Student: What surface does this minibinder cover on its target, an ABC-type transport auxiliary lipoprotein component domain-containing protein from Rhodobacterales?

Target: MMTRLLAPGLLLLLAACGDPALRYAVPQVTPAERVSIGFSSVEVRDVELPLYAQSEEIYVEDETGALVSSTDLLWADDPSRASTLELARALSSLTGVVVAPEPWPFDLFPAARVEVRVEEFVASRAGAFRLSGQYFIAALDESGRDRARLFELSAPLPAEAGPAEIAAARAAAMAQLAETIARDGLR

Starting binder: GFEFSPSLESNDDYYFIIIDLKKDGKLSDEELEELIKEGEEILGASPVFVIPDENRYLIIMFRKKQ

Tutor: It covers an alanine-rich helix face around A168, A172 and Q176, flanked by the P27–E33 loop and a strand carrying P156. The binder's third strand pairs with that loop through backbone hydrogen bonds from V48 and V50. All structures and outcomes here are computed, with no experiment behind them.

Student: Does binding survive F16L+I59K intact?

Tutor: Yes, it is predicted to be about the same, so the starting design remains the incumbent, our best so far. On the binder's second strand, L16 keeps phenylalanine's contact with target P156 but loses Q176. K59, on the fourth, only grazes the target, as isoleucine did, which may explain why its charge is tolerated.

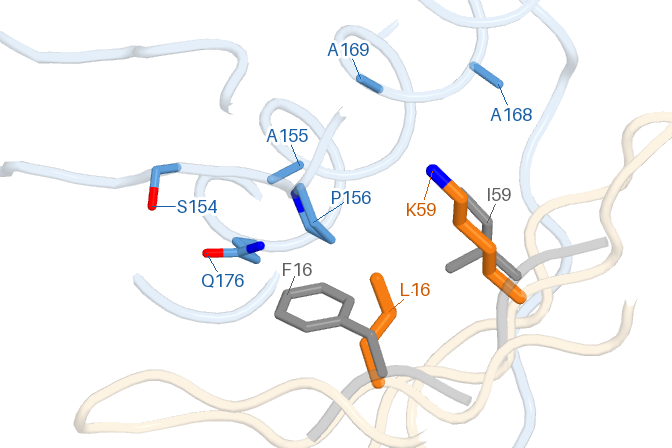
F16L+I59K near target P156, A168 and Q176, with old side chains gray, new ones orange and target residues blue. Dashes in these pictures mark polar contacts in a single prediction; some don't hold up in repeat predictions, and the text doesn't count them.

Student: What is your estimate for P52N?

Tutor: Much stronger binding, by this estimate, and it becomes the incumbent. The third-strand proline packed against target P27 and Q28, which asparagine merely brushes. However, binder I51 now reaches P27, F49 reaches target E179, and K22 forms a salt bridge with target E165. Removing proline's backbone constraint may let the strand settle better.

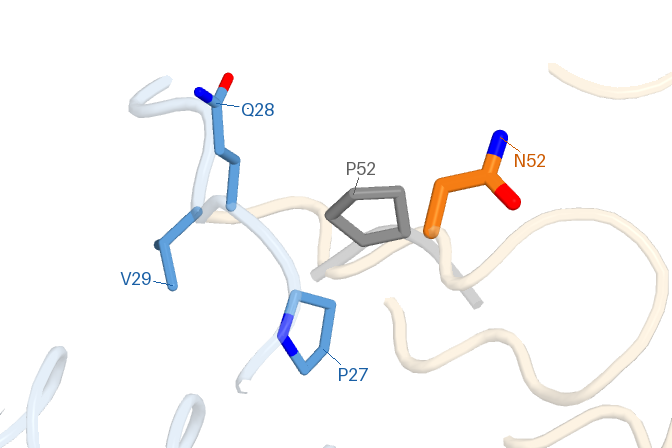
P52N beside target P27, Q28 and V29.

Student: Might N52Q be expected to bind more poorly?

Tutor: Yes, poorer binding is expected, so N52 stays. The longer amide brushes the same residues, while binder I51 loses target A168 and F49 loses E179. Evidently, lacking proline is not the whole explanation; asparagine may suit the local backbone shape.

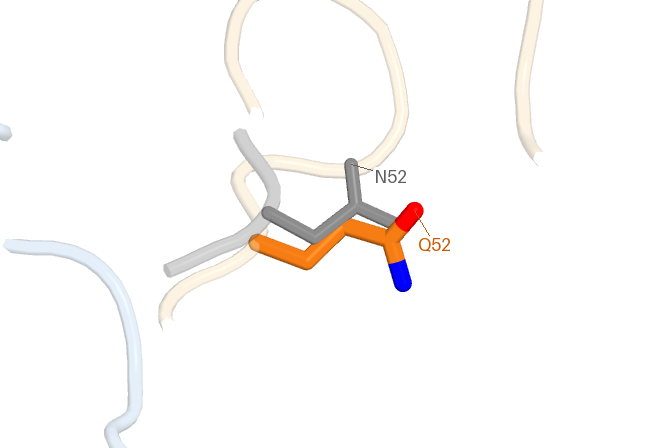
N52Q, with no target residue close enough to draw.

Student: A colleague thinks V50G+Y57M binds worse than the incumbent. Is that true?

Tutor: Yes, far worse in the prediction. G50 keeps the backbone hydrogen bond to target T30, and fourth-strand M57 lies against E165 and A168 as tyrosine did, so the contacts don't explain it. Glycine may loosen the strand, but either change could be responsible.

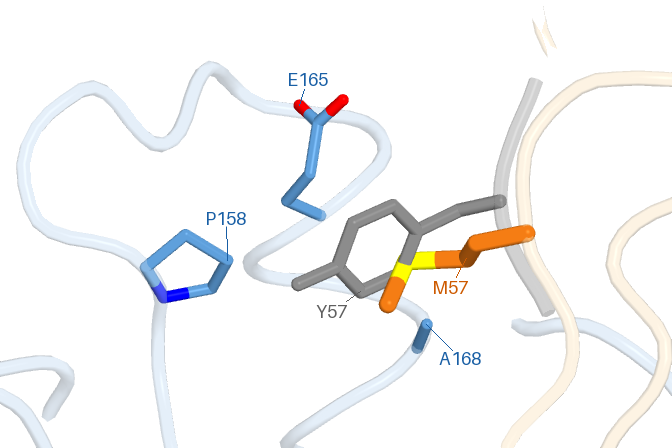
Y57M near target P158, E165 and A168.

Student: Does binding survive V50L+I51F?

Tutor: No, it is predicted to weaken greatly. L50 preserves the bond to T30. I51 nestled between the target's loop and helix; phenylalanine gains A175 but gives up P27 and A168, and binder K22 loses its salt bridge. The ring may be too bulky, though leucine could share the blame.

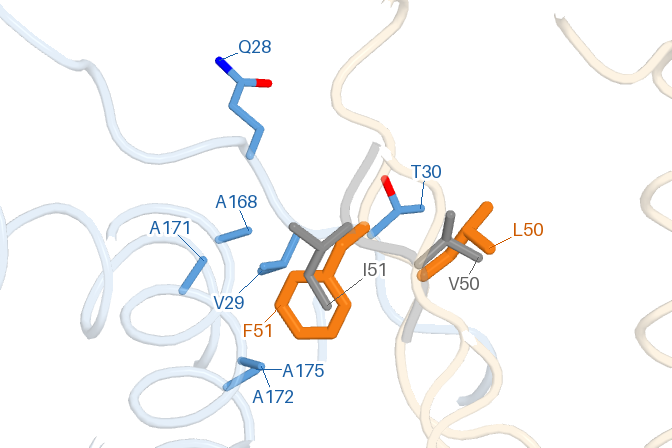
V50L+I51F near target V29, T30, A171 and A172.

Student: Would F49Q+R63W strengthen, weaken or preserve binding?

Tutor: Weaken it severely, by this estimate; no reliable bound arrangement emerges. F49 covered the target's hydrophobic V29, P31, L94 and A175, and fourth-strand R63 formed salt bridges with E33 and E179. Glutamine is polar and tryptophan uncharged, so both changes plausibly hurt.

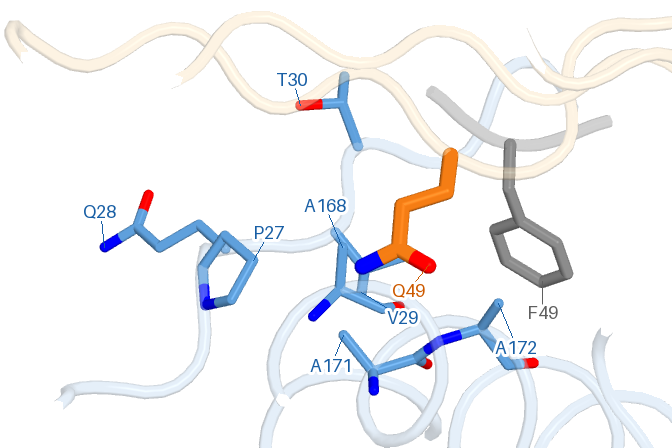
F49Q laid onto the incumbent's pose, near target V29, T30 and A172.

Student: Might V48T+D53A bind more poorly?

Tutor: No, it should bind better, and both changes join N52 in the incumbent. T48 keeps valine's backbone bond to target A32 but stops packing against E33. D53 rested on P27; alanine lightly touches P27, A164 and A168. Binder R56 replaces K22 as the partner of target E165. Shedding a negative charge near that glutamate may help, but neither change is isolated.

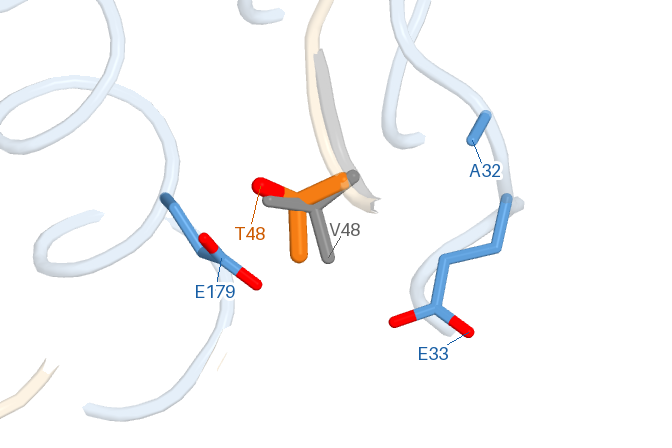
V48T beside target A32, E33 and E179.

Student: Is my colleague correct that F2L+I18W binds worse?

Tutor: Yes, according to the prediction. Binder loop position 2 has no lasting target contact either way. Second-strand I18 packed on target P156; tryptophan hydrogen-bonds to its backbone and spreads over P158, E165 and A168. Binder I51 loses A168, so the ring may be displacing useful packing.

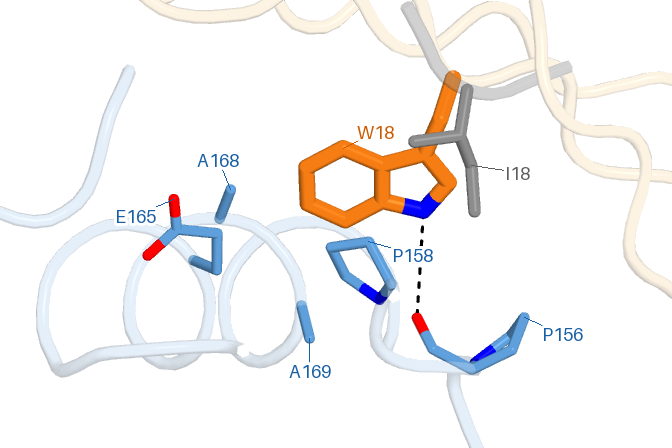
I18W among target P156, P158, E165 and A168.

Student: Does binding come through S7E intact?

Tutor: No, it weakens in the model. Neither residue at this first-strand position holds a target contact, so the cause is unclear.

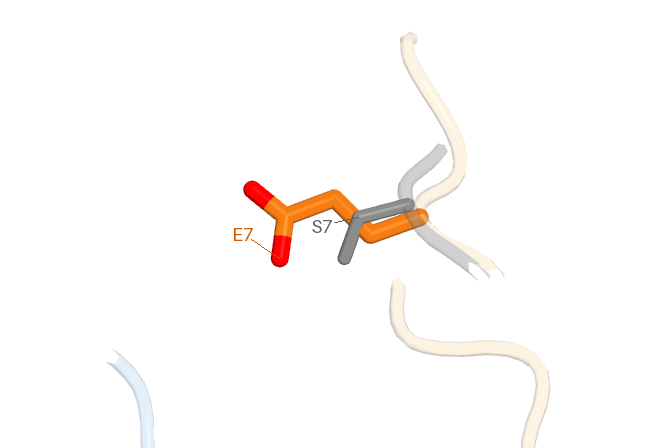
S7E, with no target residue within drawing range.

Student: What is your estimate for I18W alone?

Tutor: Weaker binding, by this estimate. Tryptophan again trades packing on P156 for P158, E165 and A168, and binder I51 again loses A168. This change is thus enough to hurt, even though binder D20 no longer sits near the like-charged E165.

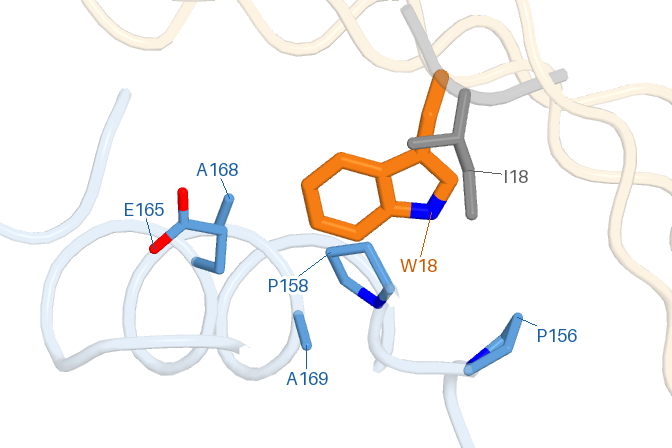
I18W near target P156, P158, E165 and A168.

Student: Might P6S bind more poorly?

Tutor: No, predicted binding is similar, and the incumbent stays. Neither proline nor serine in this binder loop steadily engages the target.

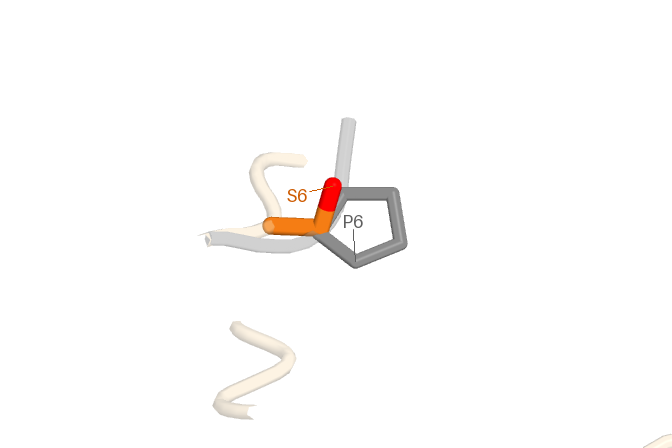
P6S, with no target residue near enough to show.

Student: My colleague expects I18W+I42E to bind worse. Does it?

Tutor: The prediction agrees. Position 42, on the binder's helix, makes no stable target contact before or after. W18 sits much as before, and binder I51 and Y57 both lose A168, although Y57 gains a hydrogen bond to E165. Crowding by tryptophan again seems likely.

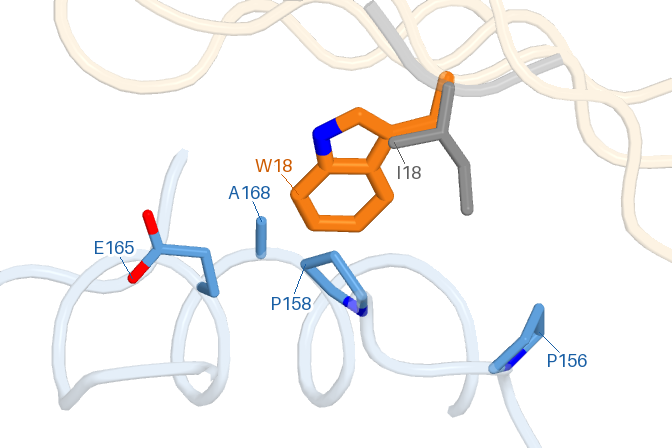
I18W against target P156, P158, E165 and A168.

Student: Does binding survive I51V?

Tutor: Yes, it is modelled as about equal, and I51 stays. Valine loses target V29 but keeps P27, A168, A171 and A172. A compact, branched hydrophobic side chain appears to suit these alanines.

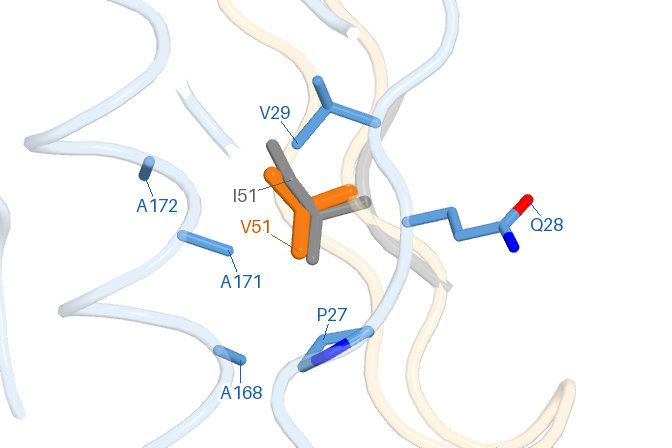
I51V between target P27 and V29 and the helix at A168–A172.

Student: Would F4Y+D13L strengthen, weaken or preserve binding?

Tutor: Preserve it, by this estimate, leaving the incumbent in place. Both positions lie in binder loops, and neither the added hydroxyl nor the leucine creates a lasting target contact.

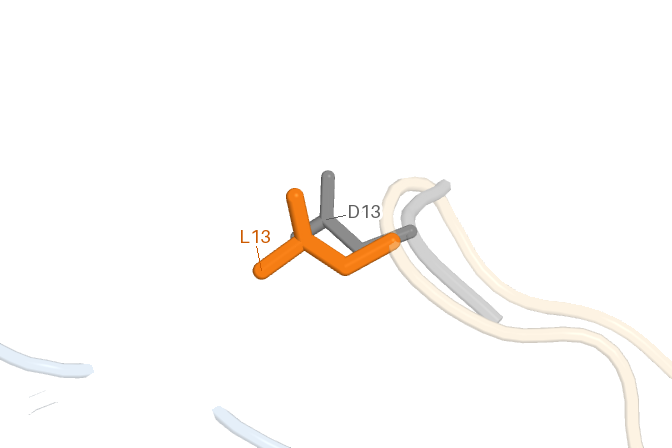
D13L, with no target residue close enough to appear.

Student: Might S10E bind more poorly?

Tutor: Yes, poorer binding is expected. Neither serine nor glutamate steadily touches the target from this first-strand position. Added negative charge might be unwelcome near an acidic site, but no contact shows that.

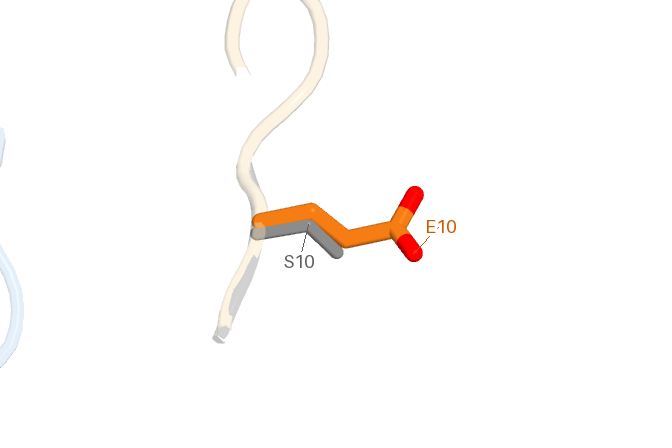
S10E, with no target residue in drawing range.

Student: Is my colleague correct that E54D binds worse?

Tutor: No, predicted binding is comparable, and E54 stays. This loop glutamate only skimmed target A164, so the shorter aspartate probably gives up little.

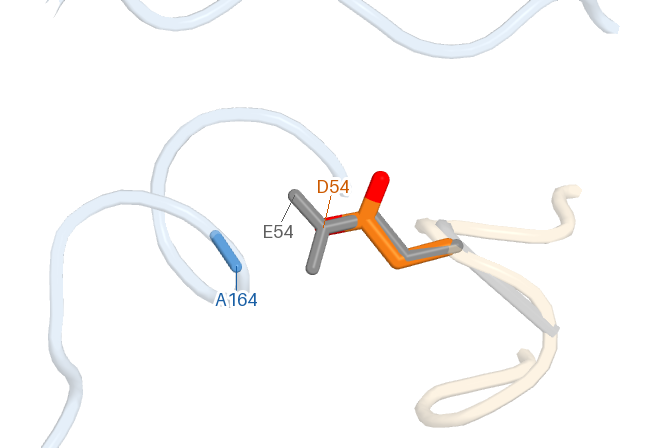
E54D near target A164.

Student: Which design is best overall?

Tutor: The one carrying V48T+P52N+D53A, predicted to bind far better than the start, with a confidently modelled interface.

Its sequence: GFEFSPSLESNDDYYFIIIDLKKDGKLSDEELEELIKEGEEILGASPTFVINAENRYLIIMFRKKQ

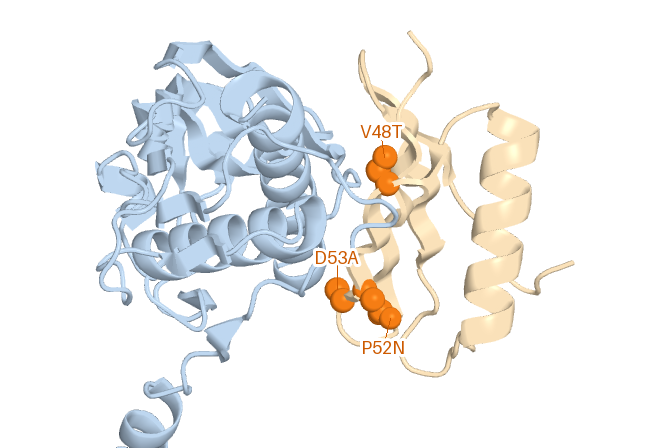
The whole final complex, with the target pale blue, the binder pale orange and side chains that differ from the start as orange spheres.

Student: What does this target want from a binder?

Tutor: The predictions favor a strand whose backbone at 48 and 50 pairs with target A32 and T30, with phenylalanine at 49 covering the hydrophobic patch and isoleucine or valine at 51 against the helix alanines. Asparagine is preferred at 52, and T48 with A53 helps as a pair. Around that strand, binder F16 and I18 cover target P156, N11 and Y14 supply hydrogen bonds, and R56 and R63 meet the target's glutamates.

They disfavor tryptophan at 18, proline or glutamine at 52, and glutamate at 7 or 10. The largest predicted losses come from V50G+Y57M, V50L+I51F and F49Q+R63W, so those positions are best left alone, apart from valine at 51, even though individual blame is unresolved.